User: An arginine near the end of the target's chain offers a positive charge to any binder that can answer it. The target is BgtE-20079, from the fungus Blumeria graminis, and the binder is a nanobody. Here are the starting sequences, numbered sequentially along each chain rather than by an antibody scheme.
Target: MKSTTLASVTVFLSMSFLAHALTGYDCEGENVSHEVIMGQVNKSYDDRARQNPEDTFFTNSRSFRGVEFPFRVSGAPASQSTVLIYFNNGREVLNVYLITSGNRIMCSPVKEWS
Starting nanobody: DVQLVESGGGLVQAGGSLRVSCAASGRTLSIDTYGWFRQAPGKEREFVAAISWFGGRTYYADSVKGRFTISRDSAKNTVYLQMNSLKPEDTAVYYCAAFAPGYSDYYDKESDYDYWGQGTQVTVSS

Co-folded model of the target and the binder:
Amino acid sequence: MKSTTLASVTVFLSMSFLAHALTGYDCEGENVSHEVIMGQVNKSYDDRARQNPEDTFFTNSRSFRGVEFPFRVSGAPASQSTVLIYFNNGREVLNVYLITSGNRIMCSPVKEWS
Amino acid sequence: DVQLVESGGGLVQAGGSLRVSCAASGRTLSIDTYGWFRQAPGKEREFVAAISWFGGRTYYADSVKGRFTISRDSAKNTVYLQMNSLKPEDTAVYYCAAFAPGYSDYYDKESDYDYWGQGTQVTVSS
Repeated sequence: MKSTTLASVTVFLSMSFLAHALTGYDCEGENVSHEVIMGQVNKSYDDRARQNPEDTFFTNSRSFRGVEFPFRVSGAPASQSTVLIYFNNGREVLNVYLITSGNRIMCSPVKEWS
Repeated sequence: DVQLVESGGGLVQAGGSLRVSCAASGRTLSIDTYGWFRQAPGKEREFVAAISWFGGRTYYADSVKGRFTISRDSAKNTVYLQMNSLKPEDTAVYYCAAFAPGYSDYYDKESDYDYWGQGTQVTVSS
């Protein structure tokens, strides 16, 4: 038995488990990918840490913050619809909403498989 | 961006009532918490009241409990502070504030509030 063969199998299985853990969201039939979501969360987190490091969000595990960005929904102008993502101080996504036509509509989590 | 504009301040006699308003514009559907703060001449700005979408809760400084009522009209993007039984010590510039979408147990910490209005003067004569 060569250790290279065993190590290759272990690494492959580990990568497979990581790949199927990603979560995107379906917002009224429109997909908001995991990559887009985490990009917005990370930017918002980092901007807040730089601009207001004394915000109690960083030390209070019960706190959460949101980030809102423009999002196109079929049949509506982009400027009238946004996505709002709530996240905690561990950068974990709690909820995702579509803001459109004066309403908050909860988006549904969707697993992303590669 | 969010912009906050207060209105409704003025001169009122002690024992009277006054309602101040805070009109929000911009991305207001994402604002979950509004607060009112006030600053009297020569004093530090202090917390007055807050209202949060999460849990439907209102919060008041001890000095105004039972006399002031904060309320919210989401359709008009407006927050109100109804001030009854006014006293000369309520004389101050009243500021509307909001923090970013989210929740905090520290609704009375002005450092957590991201957006501020320019204020409206309330003067209570004796």
How does the starting design meet that arginine, and what else does it hold?

Advisor: Every structure and every outcome discussed here is computed; none is measured. The arginine is the target's R104, and the binder's D32, in CDR1, forms a salt bridge with it and an H-bond to the target's Y86. Nearby, L29 packs against I99 and G102, and S30 H-bonds to E68. In CDR2, F54 lies against F64 and Y86. CDR3 does the most: P101 and Y103 pair backbone to backbone with G66 and F64, D105 bridges to R62, D112 to R65 and D114 to R48.

User: The first variant combines G55->L in CDR2 with G102->L in CDR3. What happens?

Advisor: It is a poorer predicted binder, so the working design stays as it is. G55 has no steady target contact, while G102 sits lightly against F64, R65, G66 and Y86. The model doesn't place either leucine dependably. Probably the bulk at 102 crowds a close-fitting spot, but the pair alone can't prove that.

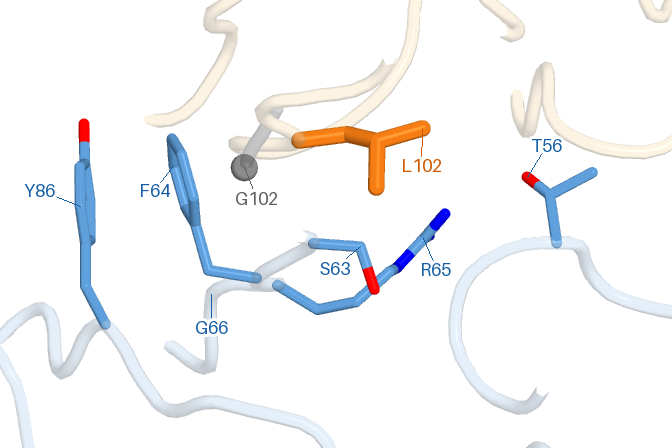
Close-up of G102->L near the target's T56, S63, F64, R65, G66 and Y86, with the old side chain gray, the new one orange and the target's residues blue. Dashes in these pictures mark polar contacts in a single prediction; some don't hold up in repeat predictions, and the text doesn't count them.

User: And G102->L by itself?

Advisor: Predicted affinity is far lower, and the working design is unchanged. This isolates the replacement: glycine has no side chain, and leucine brings bulk to a place already close to F64, R65, G66 and Y86. Crowding is the likely reason, though there is no reliable new pose to show it.

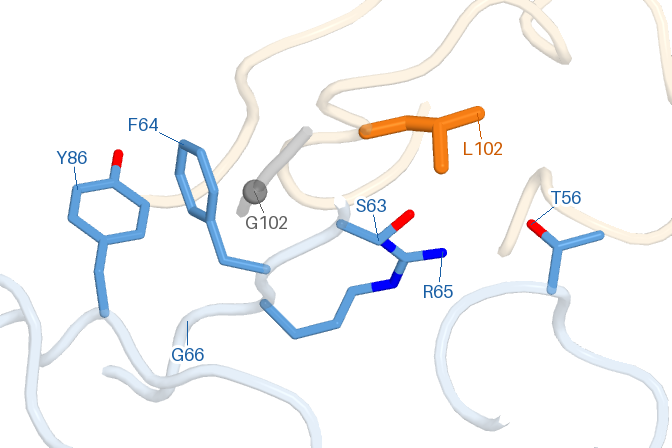
G102->L laid onto the earlier design's pose, with the target's T56, S63, F64, R65, G66 and Y86.

User: Next, R27->L in CDR1 together with F54->Y in CDR2. Does the model accept them?

Advisor: No, this variant ranks much worse and is not kept. R27 sits loosely by E68 and T82, and F54 packs on F64 and Y86; neither new side chain gets a trustworthy position. Leucine gives up a positive charge near the acidic E68, and tyrosine adds a polar hydroxyl to a greasy contact. Either could hurt, and the result doesn't say which does.

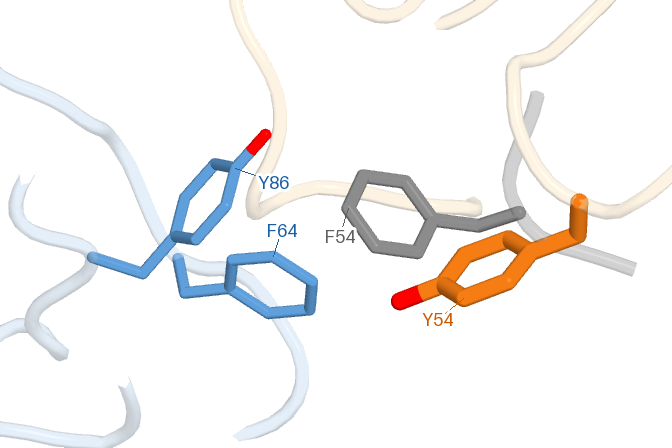
F54->Y laid onto the earlier design's pose, beside the target's F64 and Y86.

User: What about S30->N in CDR1 with D114->Q at the far end of CDR3?

Advisor: The predicted effect is strongly negative, so the working design holds. S30 H-bonds to E68, and D114 makes a salt bridge with R48. Glutamine is polar but uncharged, so it can't replace that bridge, which is a plausible cause. The share due to S30->N stays unknown.

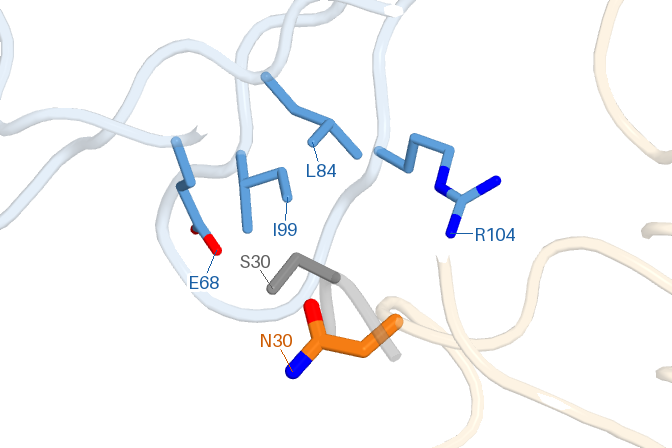
Close-up of S30->N with the target's E68, L84, I99 and R104.

User: Now T33->A in CDR1 and G55->L in CDR2, two positions without steady contacts.

Advisor: The pair is a better predicted binder, and both replacements are carried forward. Neither A33 nor L55 gains a steady contact with the target, so the contacts don't explain the improvement. Nor can it be credited to one of them, since they arrive together.

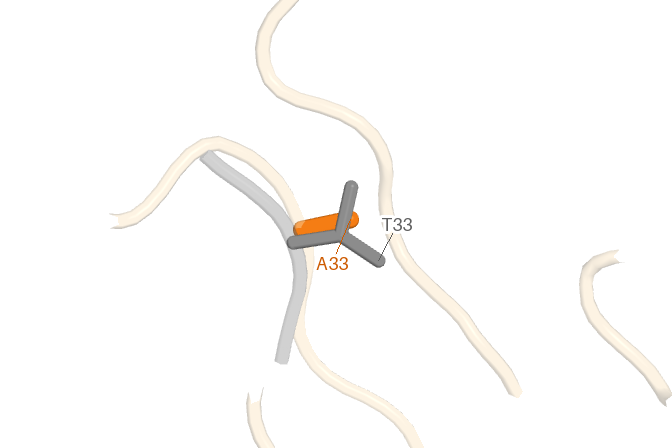
Close-up of T33->A, with no target residue close enough to be drawn.

User: On that new working design, try F54->Y with Y103->Q in CDR3.

Advisor: It is far less likely to bind, by the model, and is dropped. F54 packs on F64. Y103 packs there too, and its backbone pairs with F64's. Glutamine gives up an aromatic ring at that contact, a likely part of the loss, but F54->Y may contribute as well.

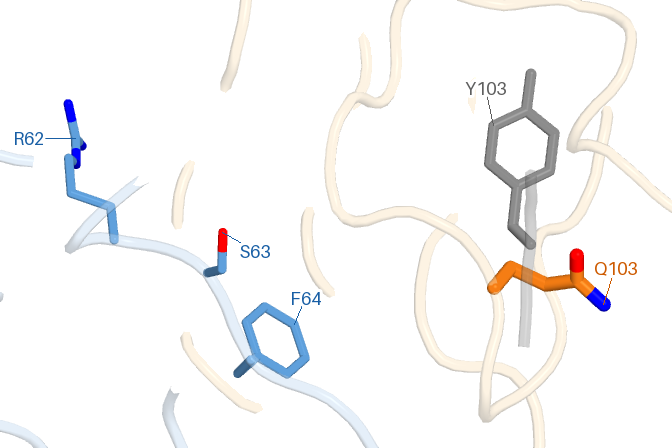
Close-up of Y103->Q with the target's R62, S63 and F64.

User: F99->E and S104->Q, both in CDR3?

Advisor: Predicted affinity drops sharply, and the working design remains. F99 packs on R65, and S104 H-bonds to T56. A glutamate might be expected to suit an arginine, yet the variant has no dependable pose to show such a bridge. The lost aromatic ring or the longer side chain at 104 could be to blame; the pair leaves that open.

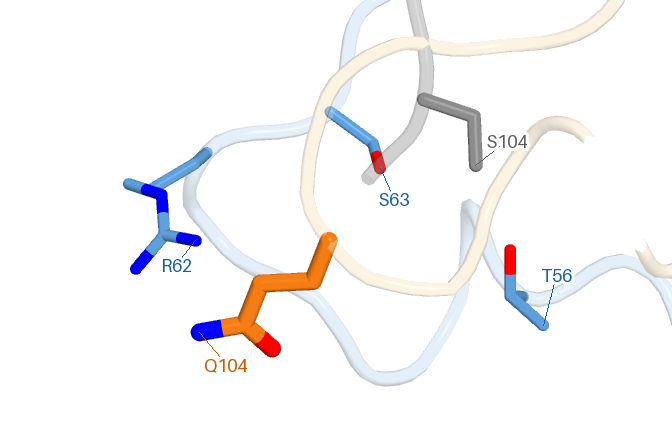
S104->Q laid onto the earlier design's pose, with the target's T56, R62 and S63.

User: Does G102->L fare differently now that A33 and L55 are in place?

Advisor: It still ranks far worse, and G102 stays. The glycine has the same light contacts with F64, R65, G66 and Y86, and leucine again has no reliable placement. Too much bulk remains the simplest inference, now in a second background.

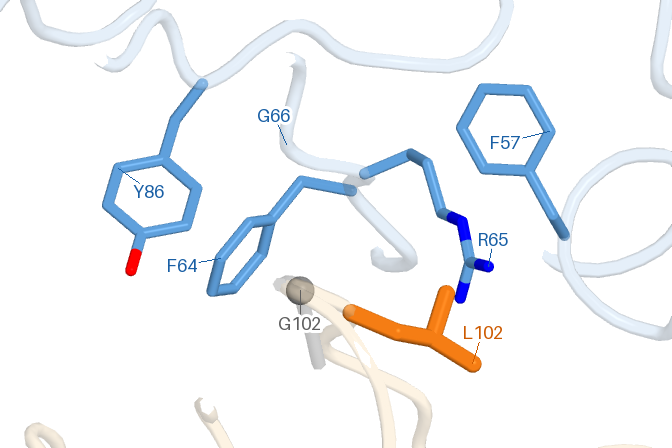
Close-up of G102->L with the target's F57, F64, R65, G66 and Y86.

User: Then Y103->R alone, swapping an aromatic ring for a positive charge.

Advisor: This is a much poorer predicted binder, so Y103 is retained. The tyrosine packs on F64 while its backbone pairs with the same residue. Arginine loses the ring and puts a positive charge near the target's own R65, which probably repels it.

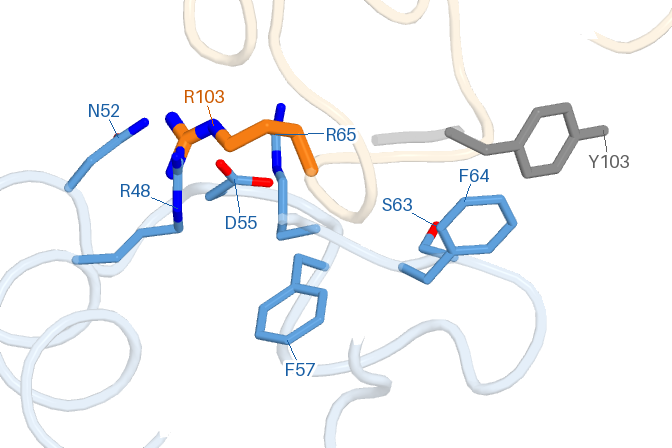
Y103->R laid onto the earlier design's pose, with the target's R48, N52, D55, F57, S63, F64 and R65.

User: What does L29->E do in CDR1?

Advisor: It ranks worse, though not drastically, and is not adopted. L29 packs on I99 and G102, and its backbone H-bonds to R104. E29 keeps that H-bond and the I99 contact but loses G102, while Y106 lets go of T56 and N60. A charged side chain against greasy I99 is a likely handicap.

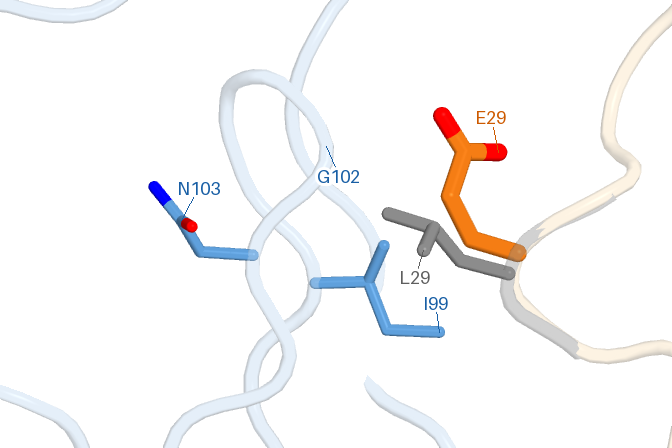
Close-up of L29->E with the target's I99, G102 and N103.

User: Consider D32->E, which keeps the charge, alongside D114->M, which removes one.

Advisor: The model puts this far below the working design, which stands. D32 H-bonds to Y86 and bridges to R104; D114 bridges to both R48 and R65. Methionine can't form those bridges, a probable cost. The longer E32 may also fit poorly, but this pair can't settle it.

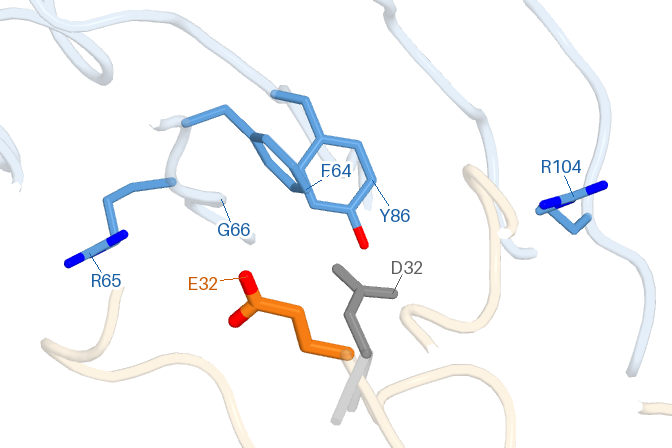
Close-up of D32->E with the target's F64, R65, G66, Y86 and R104.

User: And L29->H with P101->I?

Advisor: Predicted affinity is about the same, so the variant isn't carried forward. H29 swaps its packing on I99 and G102, and the backbone H-bond to R104, for an H-bond to E68. S30 loses its own H-bond to E68. I101 keeps all of P101's contacts: backbone pairing with G66 and packing on G66, L84 and Y86. K109 gains T56 as Y106 leaves T56 and N60. Gains and losses may roughly cancel.

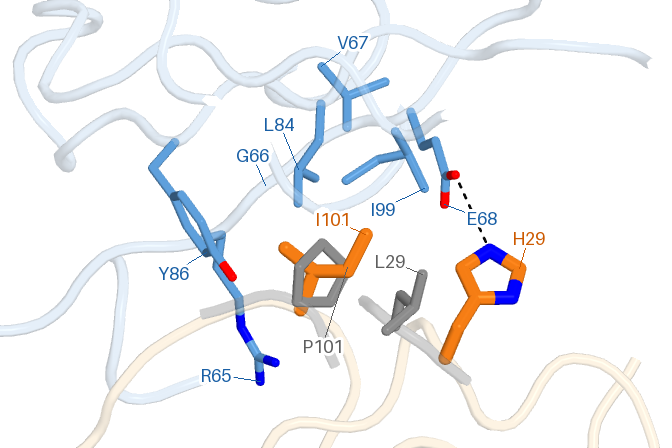
Close-up of P101->I and L29->H with the target's R65, G66, V67, E68, L84, Y86 and I99.

User: S104 H-bonds to T56. What if it becomes alanine, S104->A?

Advisor: The variant is more likely to bind, by the model, and A104 joins the working design. That H-bond disappears, leaving only a light touch on S63, and Y106 loses its packing on T56 and N60. Y103's backbone gains an H-bond to S63. One gain against several losses doesn't clearly explain the improvement.

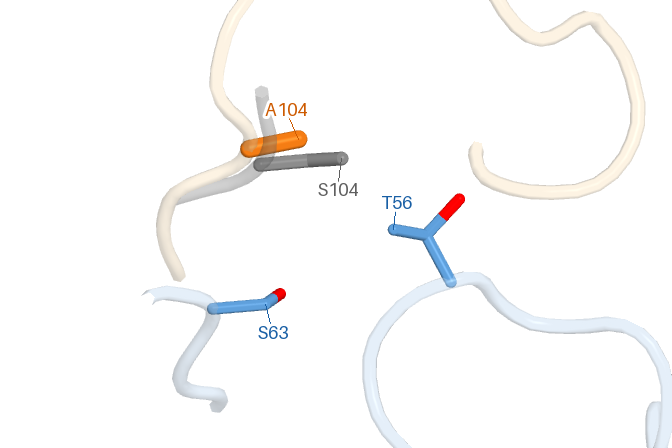
Close-up of S104->A with the target's T56 and S63.

User: Back to 103, with a greasy side chain that has no ring: Y103->L.

Advisor: The predicted effect is negative, and large; Y103 stays. L103 still pairs with F64 and packs on it, and its backbone gains an H-bond to R65. It loses the packing on R62 and the H-bond to S63. Elsewhere, D112's backbone H-bond to R65 goes, as do D114's bridges to R48 and R65. Greasiness alone seems not to replace the aromatic ring.

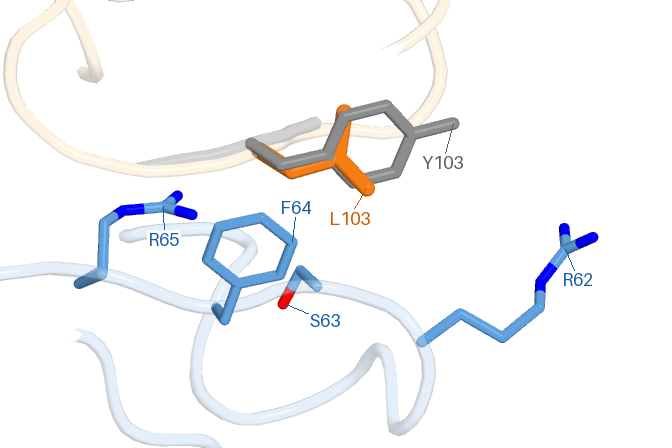
Close-up of Y103->L with the target's R62, S63, F64 and R65.

User: D32->Y, on its own?

Advisor: It is a far poorer predicted binder, so D32 is kept. The aspartate H-bonds to Y86, packs on it and bridges to R104. Tyrosine has no negative charge for that arginine, the likeliest reason for the fall.

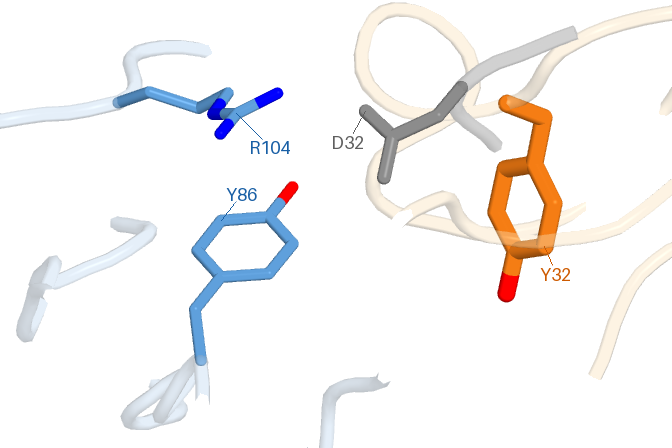
D32->Y laid onto the earlier design's pose, with the target's Y86 and R104.

User: D32->V together with D114->S?

Advisor: Again it ranks far worse, and nothing changes in the working design. Both replacements remove a negative charge, one facing R104 and the other facing R48 and R65. Losing those bridges probably matters, but the two costs can't be separated here.

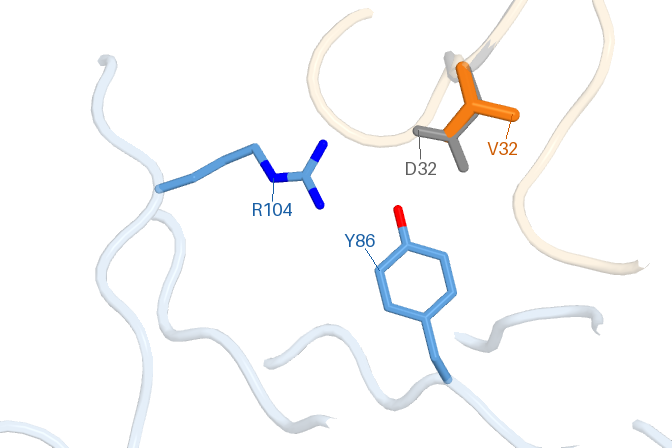
D32->V laid onto the earlier design's pose, with the target's Y86 and R104.

User: And S111->A, late in CDR3, where the backbone does the bonding?

Advisor: Predicted affinity is lower, so S111 remains. A111 keeps the backbone H-bond to N52 and adds packing on E54, and K109 gains T56. But D32 no longer packs on Y86, Y103's backbone loses S63, and D114 loses its bridge to R65. Those more distant losses may outweigh the local gain.

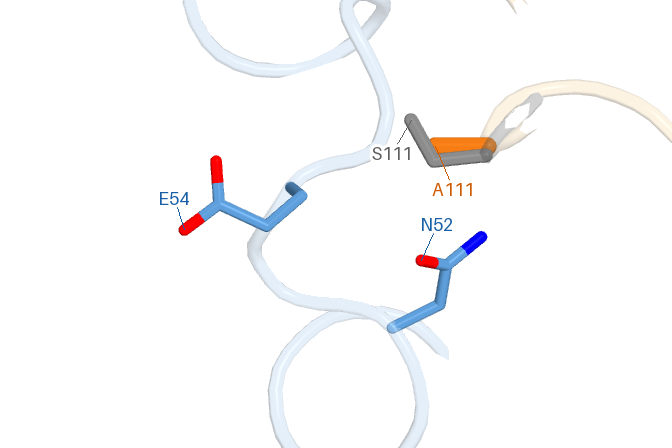
Close-up of S111->A with the target's N52 and E54.

User: So which design finishes best?

Advisor: The one carrying T33->A, G55->L and S104->A, which ranks far better than the start. Its modelled interface is moderately confident.
Final nanobody: DVQLVESGGGLVQAGGSLRVSCAASGRTLSIDAYGWFRQAPGKEREFVAAISWFLGRTYYADSVKGRFTISRDSAKNTVYLQMNSLKPEDTAVYYCAAFAPGYADYYDKESDYDYWGQGTQVTVSS

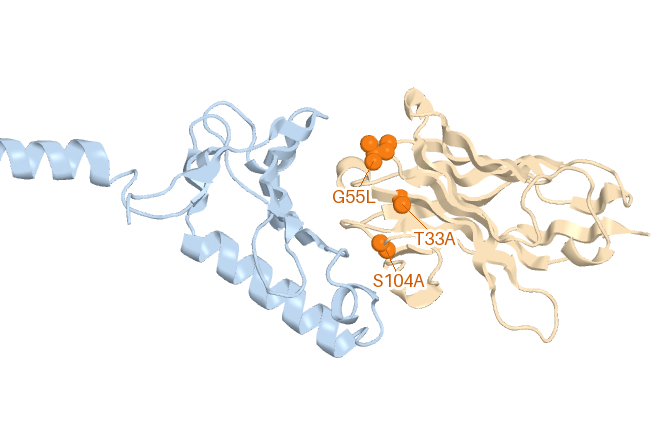
The whole final complex, target pale blue and binder pale orange, with the side chains that differ from the start as orange spheres.

User: What does this target want from a binder?

Advisor: The predictions favor negative charges facing its arginines. D32 answers R104, and its loss alone is costly; D105 pairs with R62 but is never varied. D114 answers R48 and R65, and every variant that removes its charge falls far, though always with a second replacement.

They also favor an aromatic ring at 103 against F64 and R62: Q, R and L all fare much worse there, Q only in a pair. F54 and F99 look worth keeping, with less certainty, because they too are changed only in pairs. At 29, a greasy side chain is favored over glutamate, while histidine is tolerated alongside I101.

Keep G102, since leucine fails there each time. At 104, small alanine is favored, and the larger glutamine appears only in a failing pair. A33 and L55 help as a pair, for reasons the contacts don't show. Above all, avoid bulk at 102 and lost charge at 32, and don't judge a variant by one H-bond: S104->A gives one up and still ranks better.